Fitting a Nanobody to a Helix and Strand of a Sphingomonas Putative Nucleotidyltransferase

A surface that mixes hydrocarbon with charge poses a chemical problem: a binder must cover the nonpolar parts without stranding polar groups away from water. The site on this putative nucleotidyltransferase from Sphingomonas combined a largely nonpolar helical face, an exposed β-strand and several aspartates. All structures and outcomes described here were predictions, with no measured affinity behind them.

Target sequence: MDRRDKDNAAKVASGKSWRDELAQLALNLRRAVPGGARVLLHGSAVHGVDPGDVDLAIIVQDGTDRFEAVRTMAGLLADRSVATGVLHTCFPIEASSCSSAVSQYVRNVLLDGREL

Starting nanobody: EVQLQASGGGLVQPGGSLRLSCAASGITFWLYIMSWYRQAPGKQREVVATITSTGTAEYQDSVEGRFTISRDMAKNTVYLQMNSLKPEDTAVYFCNAVGVLFRRENYWGQGTQVTVSS

Residues were numbered sequentially along each chain, without an antibody numbering scheme. In the starting model, the binder's CDR1 and CDR2 loops lay against the target helix that included Phe67 and Val82, while CDR3 reached both the helix and the strand around target Cys90. Each variant carried one or more swaps in the binder and was compared with the parent, the best design up to that point.

The swap p.Ile33Leu underperformed the parent in silico. Both isomers rested on target Ala78 from CDR1, so the contacts did not explain the difference. Isoleucine, which branches nearer the backbone, may have fitted that small methyl group more closely.

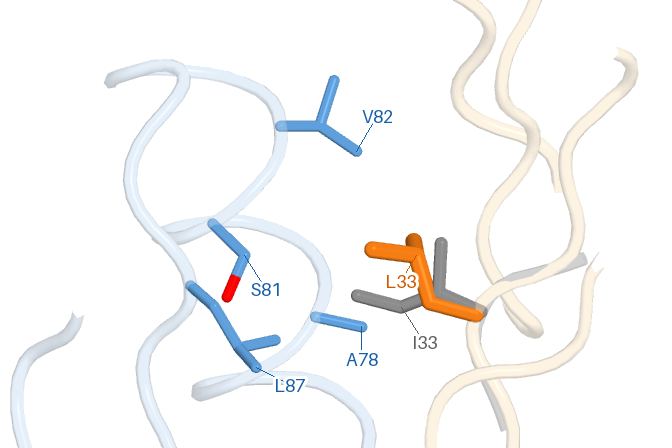
The p.Ile33Leu swap near target Ala78, Ser81, Val82 and Leu87, with the old side chain gray, the new one orange and target residues blue. Here and below, any dashes link polar atoms that lie close in one sampled model; only those that persist from model to model count as bonds in the text.

In CDR3, p.Val100Gly scored far below the parent. The valine had lain against target Ala74 and Leu77 while its backbone hydrogen-bonded to that of target Cys90. With glycine, no reliable binding arrangement emerged, probably because the swap both removed nonpolar surface and loosened the loop.

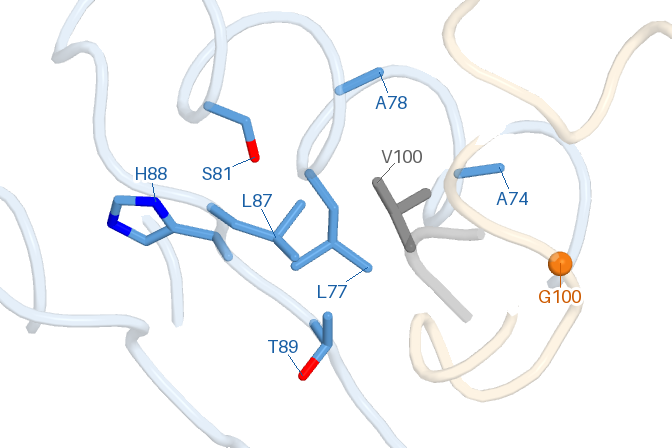
The p.Val100Gly variant overlaid on the parent's pose, near target Ala74, Leu77 and Leu87.

The neighboring p.Leu101Gln was also far inferior by the score. Leucine had occupied a hydrophobic patch formed by target Val70, Met73, Cys90 and Pro92, and the variant could not be placed with confidence. Burying an amide there would probably have cost it its water without supplying good hydrogen-bond partners.

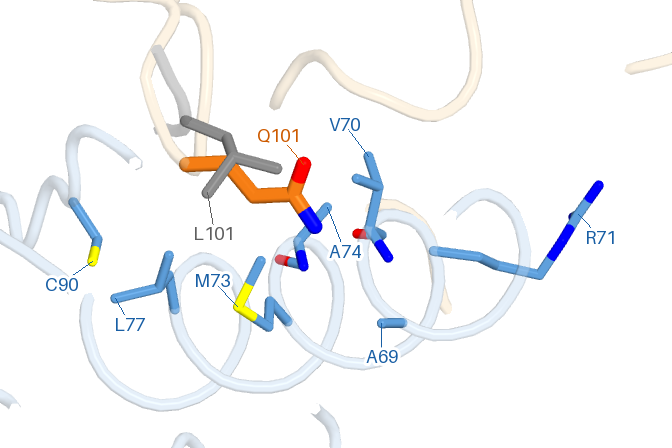
The p.Leu101Gln variant superposed on the parent's pose, near target Val70, Met73 and Cys90.

With p.Arg104Tyr, the design underperformed by a wide margin. This CDR3 arginine had formed salt bridges with target Asp53 and Asp55, which a neutral tyrosine could not reproduce. Because the variant's placement was uncertain, the lost charge could not be separated from the possible awkwardness of a rigid ring.

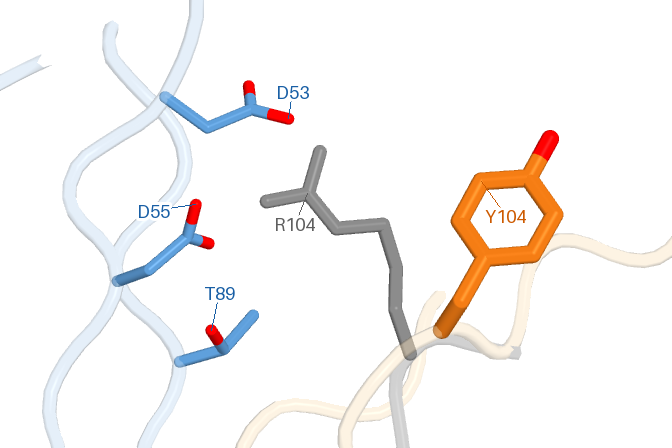
The p.Arg104Tyr swap beside target Asp53, Asp55 and Thr89.

The double variant p.Glu58Phe + p.Phe102Met scored far below the parent. Glu58 in CDR2 had touched target Val82, while Phe102 in CDR3 had covered target Val70 and Pro92 and made a backbone hydrogen bond to Cys90. No dependable complex was predicted. Losing a flat ring against proline was a plausible cost, but neither swap could be blamed individually.

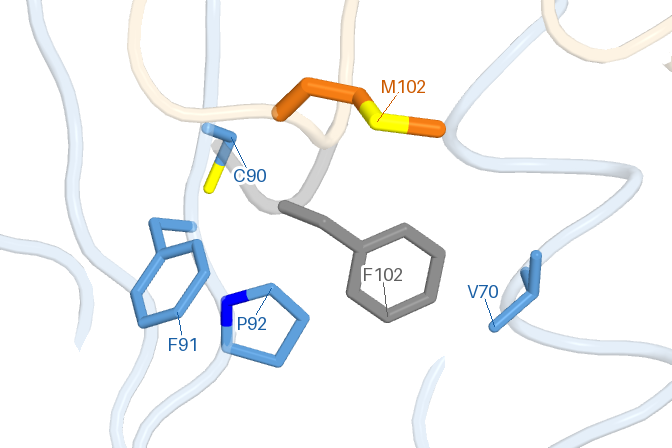
The p.Phe102Met swap near target Val70, Cys90, Phe91 and Pro92.

The swap p.Leu101Met outperformed the parent in silico. Methionine kept the contacts with target Val70, Met73 and Pro92 and exchanged Cys90 for Ala74. Its unbranched, flexible chain probably followed the patch better than leucine while remaining nonpolar, unlike glutamine. This variant became the parent.

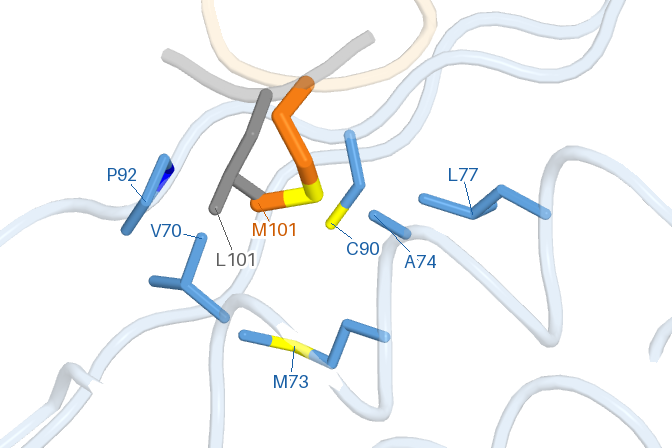
The p.Leu101Met swap among target Val70, Met73, Ala74, Leu77, Cys90 and Pro92.

Earlier in CDR3, p.Val98Met scored level with the parent and was not kept. Both side chains leaned on target Leu87, and the extra length found no additional partner.

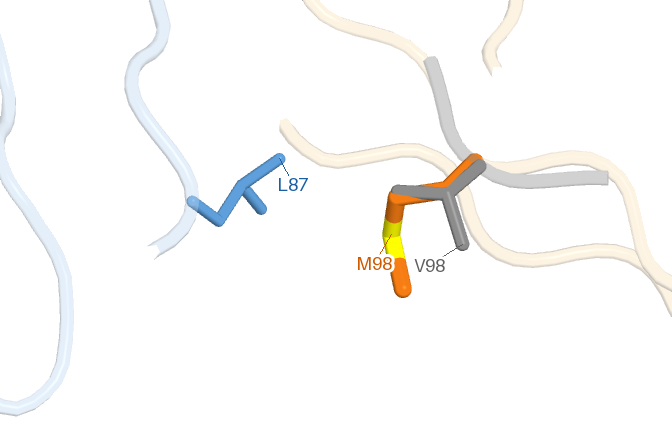
The p.Val98Met swap next to target Leu87.

The CDR2 pair p.Thr56Arg + p.Glu58Leu was inferior by the score. Thr56 had hydrogen-bonded to target Asp79, whereas arginine only grazed Asp79 and Ala83 and formed no salt bridge despite its charge. Leu58 touched target Val82 much as glutamate had. The cost could have come from either swap.

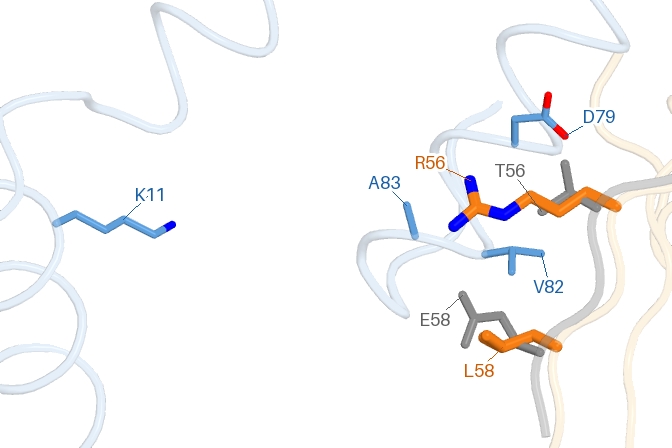
The p.Thr56Arg + p.Glu58Leu swaps near target Lys11, Asp79, Val82 and Ala83.

Also in CDR2, p.Thr52Pro underperformed heavily. Threonine had done two jobs, nestling against target Ala78 and Val82 and hydrogen-bonding to Asp79. The variant had no well-defined position on the target. Proline lacked the hydroxyl and may also have distorted the loop.

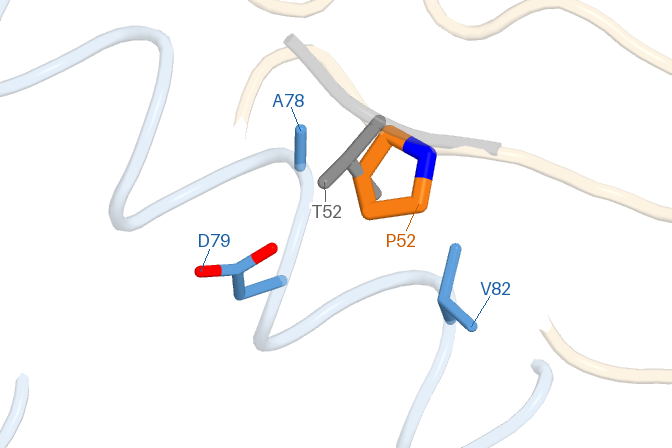
The p.Thr52Pro variant overlaid on the parent's pose, near target Ala78, Asp79 and Val82.

Combining p.Thr52Tyr + p.Met101Leu gave a design far inferior by the score, with no trustworthy model of the complex. The second swap undid the methionine's fit around target Met73 and Ala74, but leucine had supported a defined interface before. Suspicion therefore fell mainly on tyrosine, probably too large for the threonine's place beside target Ala78 and Asp79.

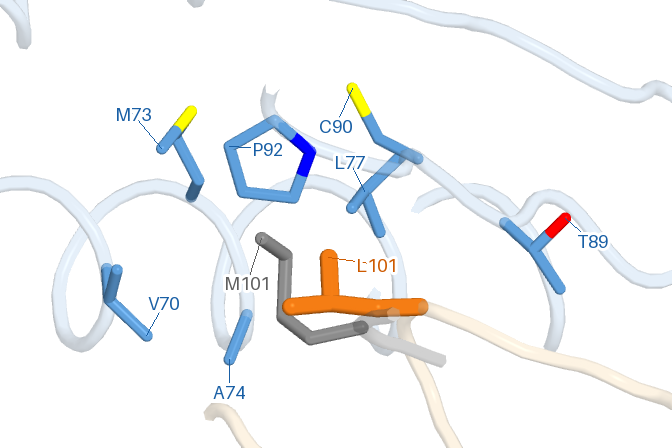
The p.Met101Leu swap, with the variant laid onto the parent's pose near target Val70, Met73, Ala74 and Pro92.

In CDR1, p.Leu31Phe made no appreciable difference in silico. Leucine had only brushed target Val70 and Ala74, and the ring settled against Val70 and Arg71. Binder Trp30, however, lost its own contact with Val70, so gain and loss may have canceled. The parent was retained.

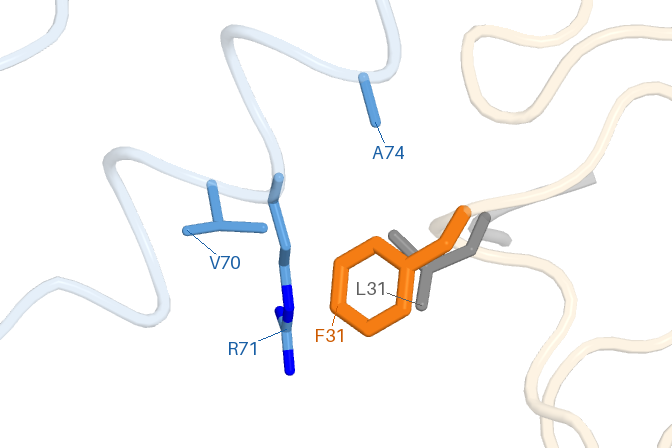
The p.Leu31Phe swap beside target Val70, Arg71 and Ala74.

The variant p.Arg104Leu scored about the same as the parent and was set aside. Arginine had touched target Leu87 and paired with Asp53 and Asp55, while leucine made no lasting contact. Binder Arg103 gained a contact with target Tyr105, perhaps in compensation. The salt bridges thus appeared dispensable in this parent, suggesting that the earlier tyrosine had cost more than charge alone.

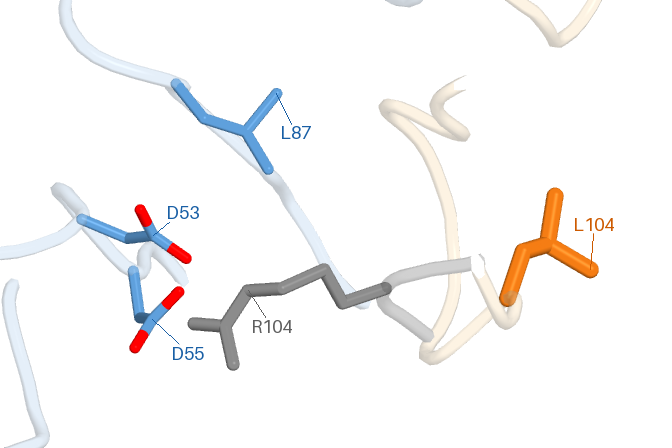
The p.Arg104Leu swap near target Asp53, Asp55 and Leu87.

The swap p.Val98Ala scored below the parent. Alanine scarcely reached target Leu87, which valine had covered. Together with the neutral methionine result, this implied that the position needed enough hydrocarbon to meet Leu87 and gained nothing from more.

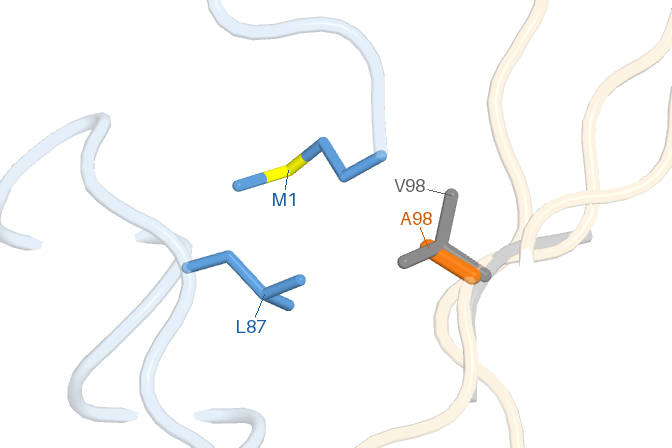
The p.Val98Ala swap with target Met1 and Leu87.

The CDR1 pair p.Leu31Phe + p.Ile33Lys greatly underperformed the parent, and its placement on the target was unresolved. Since Phe31 alone had been neutral, lysine was the likelier cause. It would have put a charge where isoleucine had made a nonpolar contact with target Ala78.

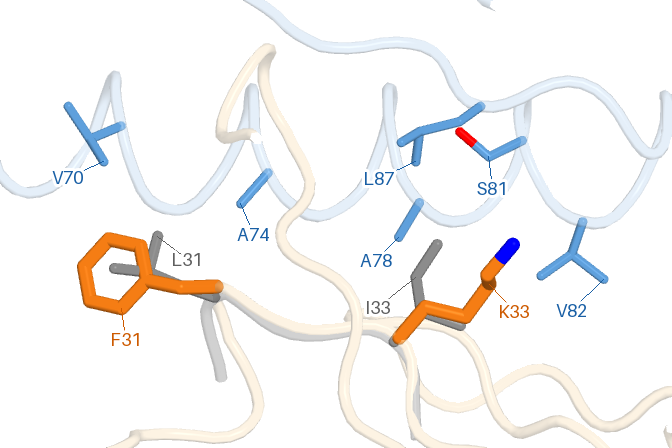
The p.Leu31Phe + p.Ile33Lys variant superposed on the parent's pose, near target Val70, Ala74, Ala78 and Val82.

With p.Trp30Phe, the design was superior by the score. The smaller CDR1 ring kept the contacts with target Phe67, Val70 and Arg71 but no longer reached Ala74. The contacts alone did not explain the gain, although phenyl may have sat against the helix more comfortably than indole. The new parent carried both Phe30 and Met101.

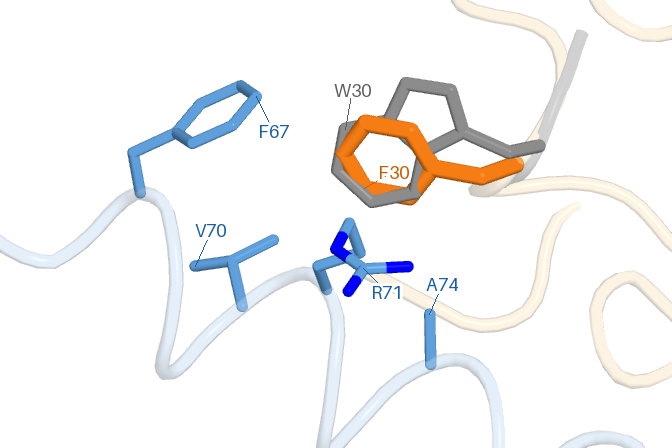
The p.Trp30Phe swap against target Phe67, Val70, Arg71 and Ala74.

The swap p.Thr56Leu was on a par with the parent and was not adopted. It traded the hydrogen bond to target Asp79 for packing against Asp79 and Val82. That bond therefore seemed replaceable when the new side chain made close contact, as the earlier arginine had not.

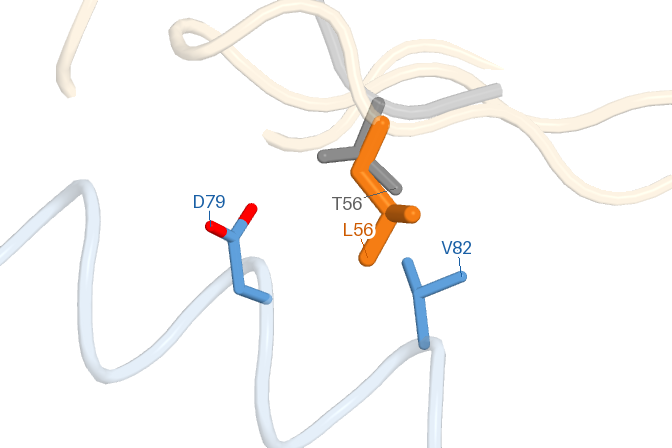
The p.Thr56Leu swap beside target Asp79 and Val82.

Together, p.Gly99Ser + p.Arg104Lys scored above the parent. Serine, like glycine, only skimmed target Leu87 and Thr89. Lysine preserved the salt bridges to target Asp53 and Asp55 and touched Thr89 in place of Leu87. Serine may have steadied CDR3, or lysine may have fitted better, but neither was tested alone. Both passed into the new parent.

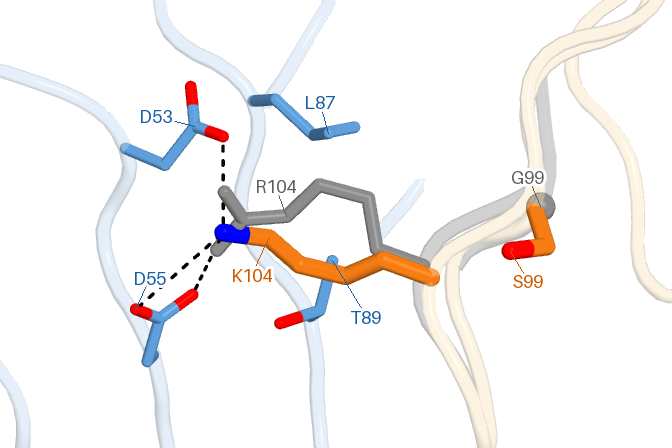
The p.Gly99Ser + p.Arg104Lys swaps near target Asp53, Asp55, Leu87 and Thr89.

The variant p.Leu31Ile neither outperformed nor underperformed the parent, which stayed in place. Isoleucine made firmer contact with target Ala74 than leucine had, but, as with phenylalanine, closer packing from this position brought no predicted benefit.

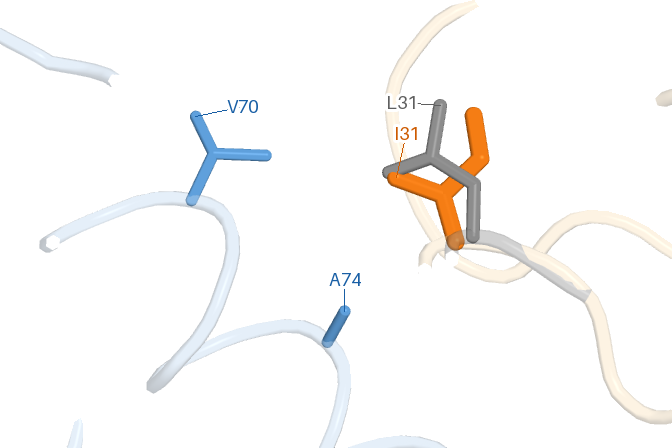
The p.Leu31Ile swap near target Val70 and Ala74.

The combination p.Phe30Trp + p.Thr52Asn was far inferior by the score and yielded no convincing complex. Tryptophan had previously been accommodated beside target Phe67 and Arg71, so asparagine was the stronger suspect. Although able to hydrogen-bond, it lacked the compact branched shape with which threonine had met target Ala78, Asp79 and Val82.

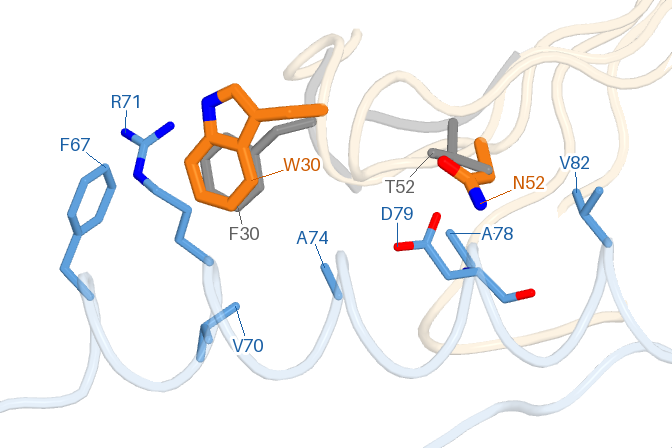
The p.Phe30Trp + p.Thr52Asn variant overlaid on the parent's pose, near target Phe67, Arg71, Ala78, Asp79 and Val82.

The best design overall was thus p.Trp30Phe + p.Gly99Ser + p.Leu101Met + p.Arg104Lys. It scored far above the starting nanobody, and its interface was predicted with confidence.

Final nanobody: EVQLQASGGGLVQPGGSLRLSCAASGITFFLYIMSWYRQAPGKQREVVATITSTGTAEYQDSVEGRFTISRDMAKNTVYLQMNSLKPEDTAVYFCNAVSVMFRKENYWGQGTQVTVSS

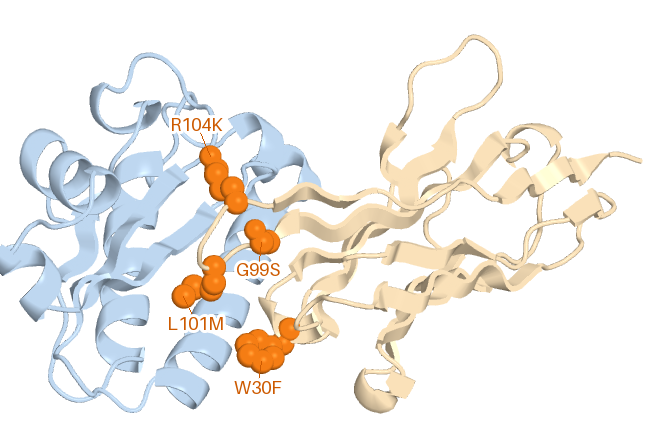
The final complex, with the target pale blue, the binder pale orange and side chains that differed from the start shown as orange spheres.

The predictions favored a nonpolar CDR3 core, with Val100, Met101 and Phe102 covering the surface between the target helix and strand, and the backbones of residues 100 and 102 bonded to target Cys90. Around it, they favored phenylalanine at binder position 30 against target Phe67, Val70 and Arg71, isoleucine at 33 on target Ala78, and a hydrophobic residue of at least valine's size at 98 on target Leu87. In CDR2, threonines 52, 54 and 56 shared target Asp79, and every variant that replaced Thr52 fared much worse, whereas position 56 accepted leucine. Lys104, alongside Ser99, suited target Asp53 and Asp55, although a positive charge was not indispensable, and position 31 tolerated several hydrophobic residues. The models argued against shrinking residues 98 or 100, placing polar or charged groups at 101 or 33, putting tyrosine at 104, and disturbing the small hydroxyl-bearing residue at 52.